A nanobody against a B12-binding domain-containing protein

Our target is a B12-binding domain-containing protein from Actinomycetes, possibly just one domain of it. The site is largely helical, with hydrophobic side chains set among charged ones, most of them acidic.

Here is the target: MTPEEILRGLYDETLVGNGPRVLELTHEALGQGMEPQTLLFDALIPSLEEVGARFERGDFFVPEMLVAGRAMAGAMEVLRPLLADTGVETVGTFLMGTVKGDVHDIGKNLVNIML

And here is the starting nanobody: QVQLQESGGGLVQAGGSLRLSCAASGSIFSISSTGWYRQAPGKEREFVAGIIVVDRTKYADSVKGRFTISRDNAKNTVYLQMNSLKPEDTAVYYCAVLSGGGGLRRLRNPSNLDYWGQGTQVTVSS

Structure prediction before any mutation:
């Protein structure tokens, strides 16, 4: 798979809560040398931000948010140790800034629960 | 070795529209975050609009509802559709890419970008 296909797959499959597929794509991305922060910031976080937006406009409800959150949590089990090798505090600070800039309390709380 | 070339600038009356294009010499837009920036005389370069690989977008408050960023990976081109133009939109417009990811937030700071185009002049007359 190309990096573009992997990023789009991570975004789409997280949004619908397909945890097994999200994990497969995470491993394939890392196996071909993609940066863990690229997967996080260019696919996984944008996917949860879209979940939050759909919830706010009434298109998603709590079940959709929970399955998307579980899918991302599976990916984070793999990614978190790799991100820690590059500076855990820096990653945490960056995530908080990103969530505050795009989504109010709902999106921030969802990302924080997953991290 | 990646070259970005903006086009579609020009002179337009207030209320008019222009469509800017950013063409790349290589296949870069499908794997990079891309932004449009502008610089008016005597001012610093500022963020206008950005798009990431998964097609999420962000706009400066001054252009929301008037400008639309889009991407055509088959043509290796990023666009900025500018509607309802105002004299304060007069500037040189640049496209730029950020390789290696970093999301929409990193696009907002021009110092984070890796490759820049040469710029295209947009002049909006009153």
């Amino acid at each position: 798979m190309t990096p573009e296909e992997i990023l789009r797959g991570l975004y789409d499959e997280t949004l619908v809560g397909n945890g097994p597929r999200v994990l497969e794509l995470t491993h394939e991305a890392l196996g071909q040398g993609m940066e863990p922060q690229t997967l996080l910031f260019d696919a996984l976080i944008p996917s949860l931000e879209e979940v939050g937006a759909r919830f706010e406009r009434g298109d998603f409800f709590v079940p959709e948010m929970l399955v998307a959150g579980r899918a991302m949590a599976g990916a984070m089990e793999v990614l978190r140790p790799l991100l820690a090798d590059t500076g855990v505090e820096t990653v945490g600070t960056f995530l908080m800034g990103t969530v505050k800039g795009d989504v109010h309390d709902i999106g921030k709380n969802l990302v924080n629960i997953m991290l | 070795q990646v070259q970005l070339q903006e086009s579609g600038g020009g002179l337009v009356q207030a209320g008019g529209s222009l469509r800017l294009s950013c063409a790349a010499s290589g296949s870069i837009f499908s794997i990079s975050s891309t932004g449009w920036y502008r610089q008016a005389p005597g001012k610093e370069r500022e963020f206008v609009a950005g798009i990431i690989v998964v097609d999420r977008t962000k706009y400066a408050d001054s252009v929301k509802g008037r400008f639309t960023i889009s991407r055509d990976n088959a043509k290796n081109t990023v666009y900025l559709q500018m509607n309802s133009l105002k004299p304060e939109d007069t500037a040189v417009y640049y496209c730029a890419v950020l390789s290696g990811g970093g999301g929409l937030r990193r696009l907002r700071n021009p110092s984070n970008l890796d490759y820049w185009g040469q710029g295209t002049q947009v002049t909006v007359s009153s």

All the structures and binding effects we discuss are predictions, and experiments might show something different. Residues are numbered sequentially along each chain, without an antibody scheme.

At the start, the binder's CDR2 lays I52, V53 and V54 against a target patch that includes L7, Y11 and P46, while its D55 and R56 form salt bridges. In CDR3, the backbone of G102 and G103 hydrogen-bonds to target D42. Each round makes substitutions in the best binder so far, which we call the baseline.

We begin with I52L/D55S in CDR2, and predicted affinity declines from the baseline. Before the change, I52 rests on target P46 and D55 forms a salt bridge with target R8. The variant has no reliable placement on the target. Losing the charge pair is a plausible cause, though we cannot separate the substitutions here, and neither is kept.

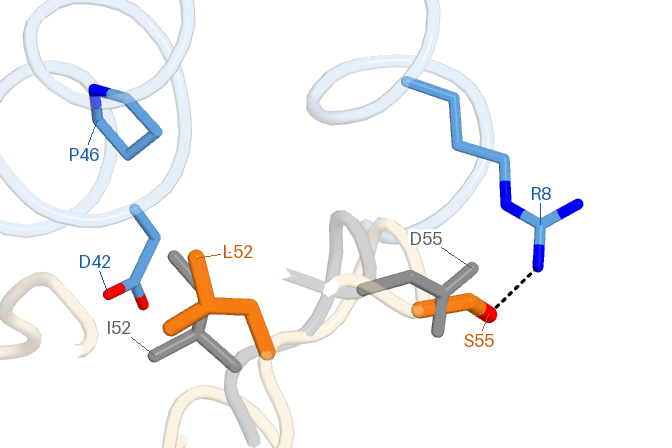
I52L/D55S beside target R8, D42 and P46, with old side chains in gray, new ones in orange and target residues in blue. Here and below, any dashes link polar atoms that lie close in one sampled model; a bond that most other predictions lack is treated as absent in the text.

Round two sets R56K against the baseline, and the prediction comes out about equivalent. This CDR2 arginine lies against target Y11 and P46 and pairs with E49 and E50. Lysine holds on to just Y11 and E50, which suggests that the other contacts add little overall. The baseline stays.

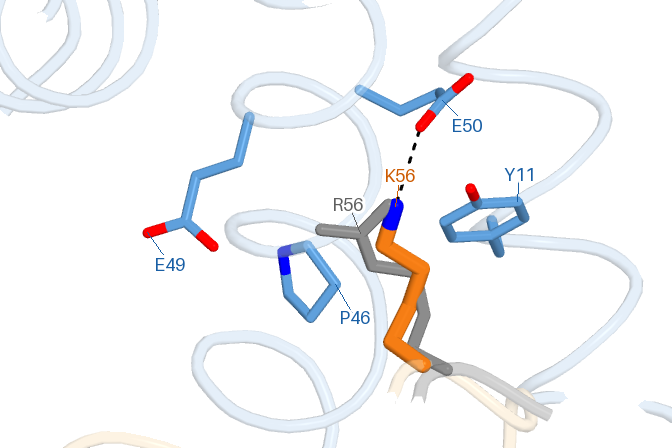
R56K with target Y11, P46, E49 and E50.

In round three, the R56S/G102A variant outperforms the baseline in predicted binding. Serine gives up the salt bridges and only grazes target Y11 and P46. In CDR3, A102 just brushes target D42, where glycine made a backbone hydrogen bond. These thinner contacts do not explain the gain, and we cannot credit either substitution alone. Both go forward.

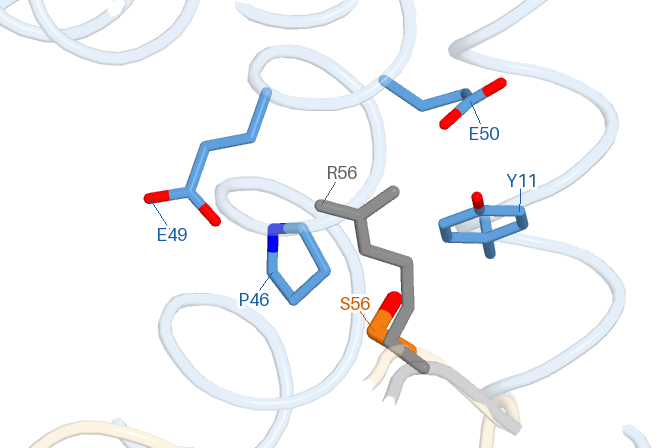
R56S with target Y11, P46, E49 and E50.

Next comes V53Y/D55Y, which we would expect to bind far more weakly than the baseline. V53 normally nestles against target E4 and L7, with its backbone bonded to R8, and D55 pairs with that same arginine. No convincing bound arrangement emerges for the variant. The rings may crowd this helix while also costing the salt bridge, and we drop them.

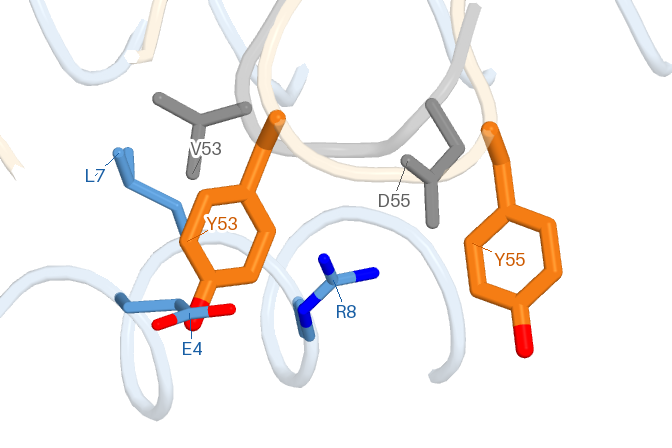
V53Y/D55Y laid onto the earlier design's pose, with target E4, L7 and R8.

In round five, L104F appears to improve modelled binding. Neither leucine nor phenylalanine at this CDR3 position keeps a lasting contact with the target, but over in CDR2, binder K58 gains a salt bridge to target E49. The effect may therefore be indirect, perhaps through the shape of the loop. F104 joins the baseline.

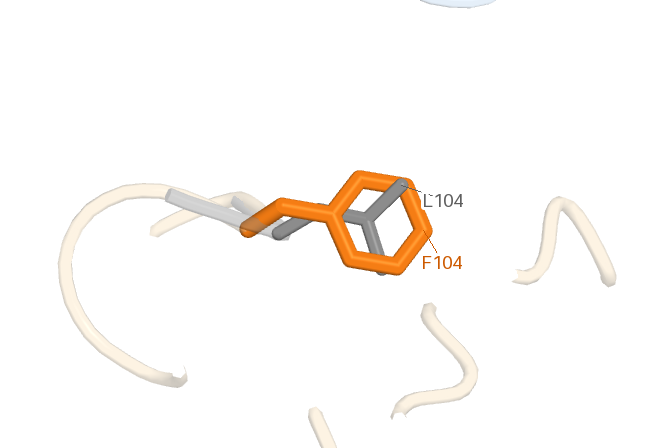
L104F, with no target residue near enough to be drawn.

Once V53K/G101F is introduced in round six, the predicted interaction weakens sharply. In the baseline, V53 sits against target E4 and L7, and G101 in CDR3 skims target T38 and D42. The variant cannot be placed with confidence. A charge beside L7 or a ring in place of glycine could each be responsible, and both are discarded.

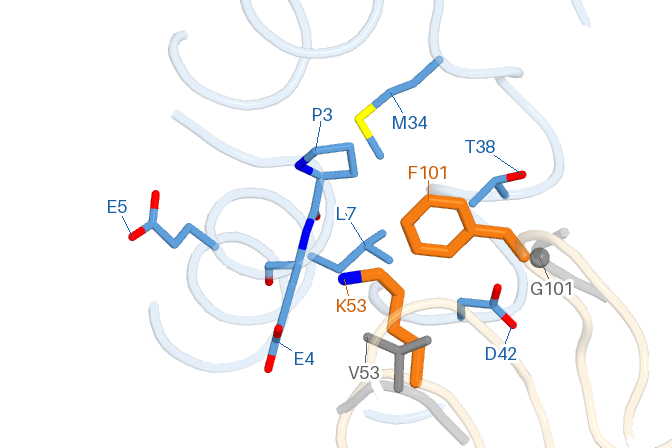
V53K/G101F laid onto the earlier design's pose, with target residues including E4, L7, T38 and D42.

Round seven is G101D alone, and computed affinity falls far below the baseline. There is no dependable structure to read, but the glycine lies close to target D42, so an aspartate could be repelled. Glycine also allows backbone shapes that other residues resist. We keep G101.

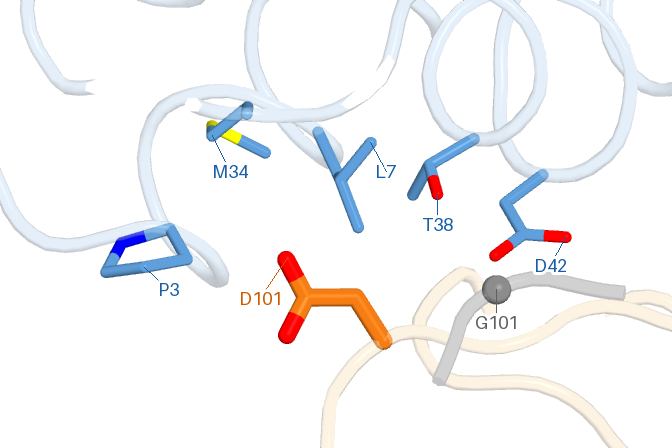
G101D with target P3, L7, M34, T38 and D42.

Round eight compares G101Y/G103D with the baseline, and the prediction is worse. Y101 now leans on target Q37 and F41. D103 also meets F41, but the backbone hydrogen bond from position 103 to target D42 is gone. The new packing apparently fails to make up for what the glycines provide, so the baseline stands.

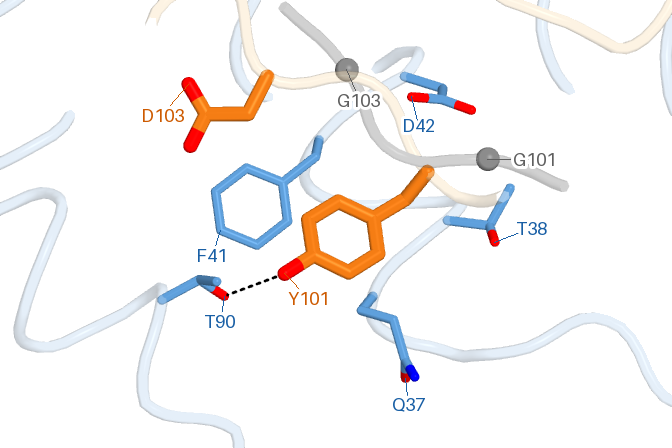
G101Y/G103D with target Q37, T38, F41, D42 and T90.

In round nine, S30T/G101E underperforms the baseline in modelled binding. In CDR1, threonine loses the serine's faint contact with target E4, while E101 only brushes target P3, M34 and T38. Elsewhere, binder V54 comes off target R8, and A102 loses a backbone hydrogen bond to target D42 that it makes in the current baseline. The disturbance seems to reach both CDR2 and CDR3, and we keep neither substitution.

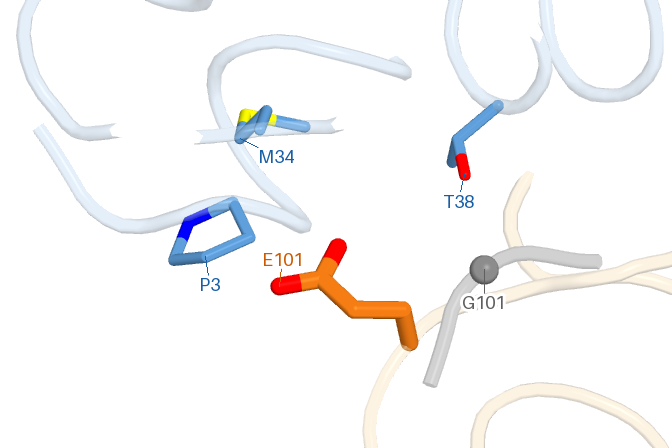
G101E with target P3, M34 and T38, the old binder laid onto the new pose.

Round ten brings V53N/S56I, expected to bind much more weakly than the baseline. V53 had been lying on target E4 and L7, with S56 lightly touching Y11 and P46, and the variant finds no trustworthy fit. Polar asparagine may be a poor partner for L7, although the bulkier isoleucine could share the blame. Both are set aside.

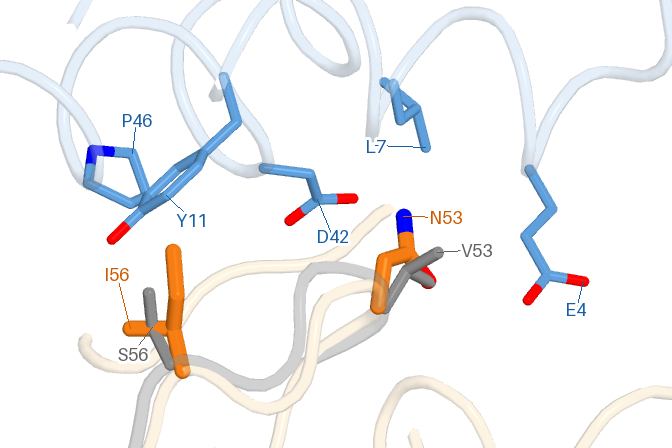
V53N/S56I laid onto the earlier design's pose, with target E4, L7, Y11, D42 and P46.

In round eleven, V54E appears to impair predicted binding severely. The valine is tucked among target L7, R8 and Y11, and with glutamate the binding mode becomes uncertain. You might imagine the acid pairing with R8, but the likelier reading is that this spot needs a nonpolar side chain and makes a charge costly to bury. V54 stays.

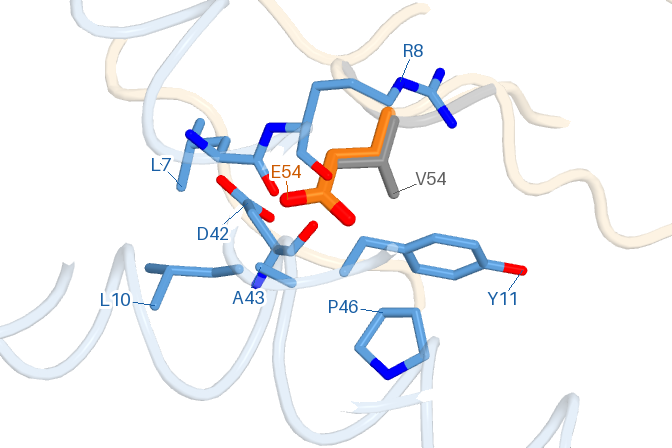
V54E laid onto the earlier design's pose, with target residues including L7, R8, Y11 and P46.

With G101R/G103A in place for round twelve, the computed interaction weakens. R101 reaches target E35 for a salt bridge, A103 retains the backbone bond to D42, and binder F104 gains packing on F41 and a backbone bond to D42. However, binder V53 leaves target L7, and A102 loses its bond to D42. The lost contacts may matter more than the new ones, and the baseline is unchanged.

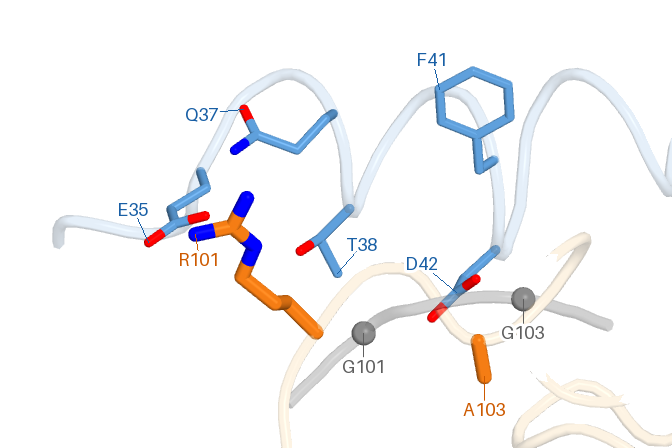
G101R/G103A with target E35, Q37, T38, F41 and D42.

For S30T/S56W in round thirteen, predicted affinity drops steeply from the baseline. The serines make only glancing contact, S30 with target E4 and S56 with Y11 and P46, and the variant has no well-defined placement. Tryptophan may be too bulky where flexible arginine and lysine could fit, but S30T is never tested alone. We leave both behind.

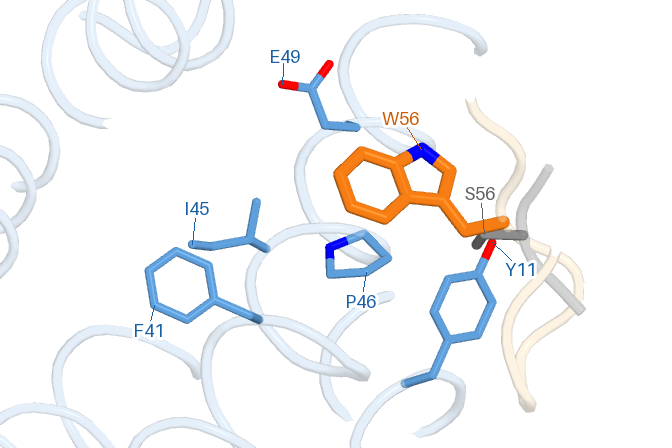
S56W with target Y11, F41, I45, P46 and E49.

Round fourteen puts I52L/K58H against the baseline, and the prediction is far better. I52 touches target D42 and P46, whereas leucine rests on P46 alone. H58 gives up the salt bridge and merely grazes target E49. Meanwhile, I31 in the binder's CDR1 gains packing on target P3, so the binder may be seated more favorably. Recall that I52L was part of a losing pair in round one, on a different baseline, so we cannot assign the credit. Both substitutions are carried forward.

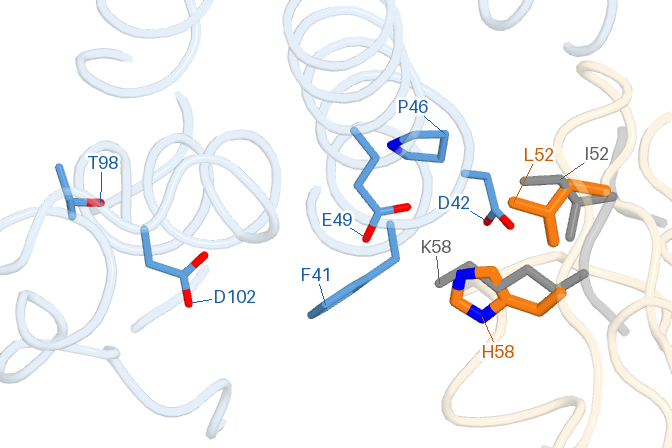
I52L/K58H with target residues including F41, D42, P46 and E49.

In round fifteen, I31G/R106K greatly underperforms the new baseline in predicted binding. I31 covers target P3 and L7, while glycine manages only a slight contact with E4. In CDR3, position 106 has no persistent target contact before or after. That points toward lost hydrophobic packing at position 31 without proving it, and we keep neither change.

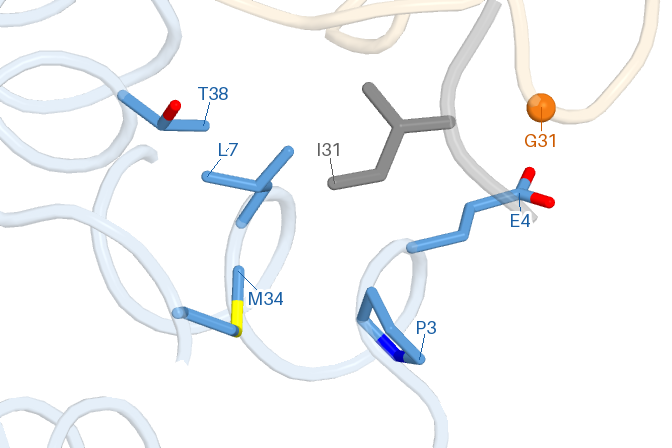
I31G with target P3, E4, L7, M34 and T38.

Round sixteen is I31L/R105I, which we would expect to bind far less tightly than the baseline. Leucine lies against target E4 instead of P3 and L7. In CDR3, I105 picks up target F41 and F94, where the baseline arginine has no stable contact. Isoleucine's shape at position 31 may matter as well as its hydrophobicity, though I105 could also be shifting the binder. The baseline holds.

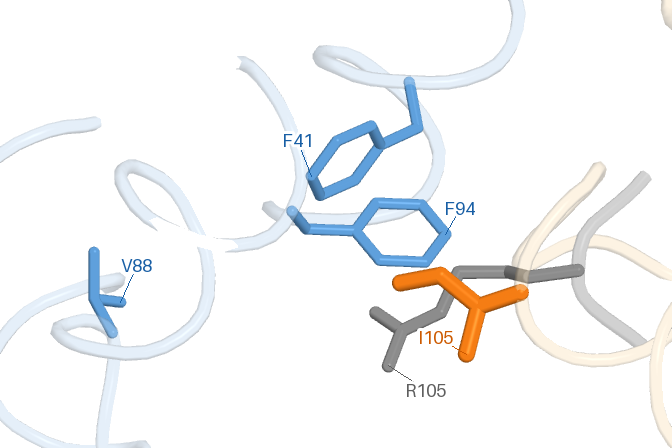
R105I with target F41, V88 and F94.

The best design overall is therefore the one from round fourteen, carrying I52L/R56S/K58H/G102A/L104F. It is predicted to bind far better than the starting nanobody, with a confidently modelled interface.

Here is its sequence: QVQLQESGGGLVQAGGSLRLSCAASGSIFSISSTGWYRQAPGKEREFVAGILVVDSTHYADSVKGRFTISRDNAKNTVYLQMNSLKPEDTAVYYCAVLSGGAGFRRLRNPSNLDYWGQGTQVTVSS

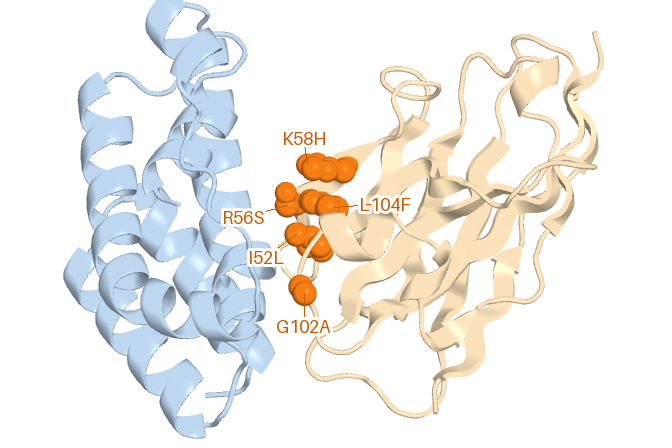
The whole final complex, with the target in pale blue, the binder in pale orange and side chains that differ from the start as orange spheres.

So what does this target want from a binder? The predictions favor compact hydrophobic side chains on its helices: binder I31 on target P3 and L7, V53 on E4 and L7, V54 among L7, R8 and Y11, and L52 on P46. Around them, the favored design engages target R8 through binder D55 and the V53 backbone, and target D42 through the backbone of A102 and G103. It also has glycine at 101, phenylalanine at 104, and serine and histidine at 56 and 58, where salt bridges seem dispensable.

The clearest things to avoid, on these predictions, are acidic side chains at binder positions 54 and 101. Paired substitutions also argue against replacing I31, V53 or D55, and against bulky hydrophobic residues at 56 or large residues of any kind tried at 101. And be wary of new CDR3 contacts that come at the expense of packing on target L7.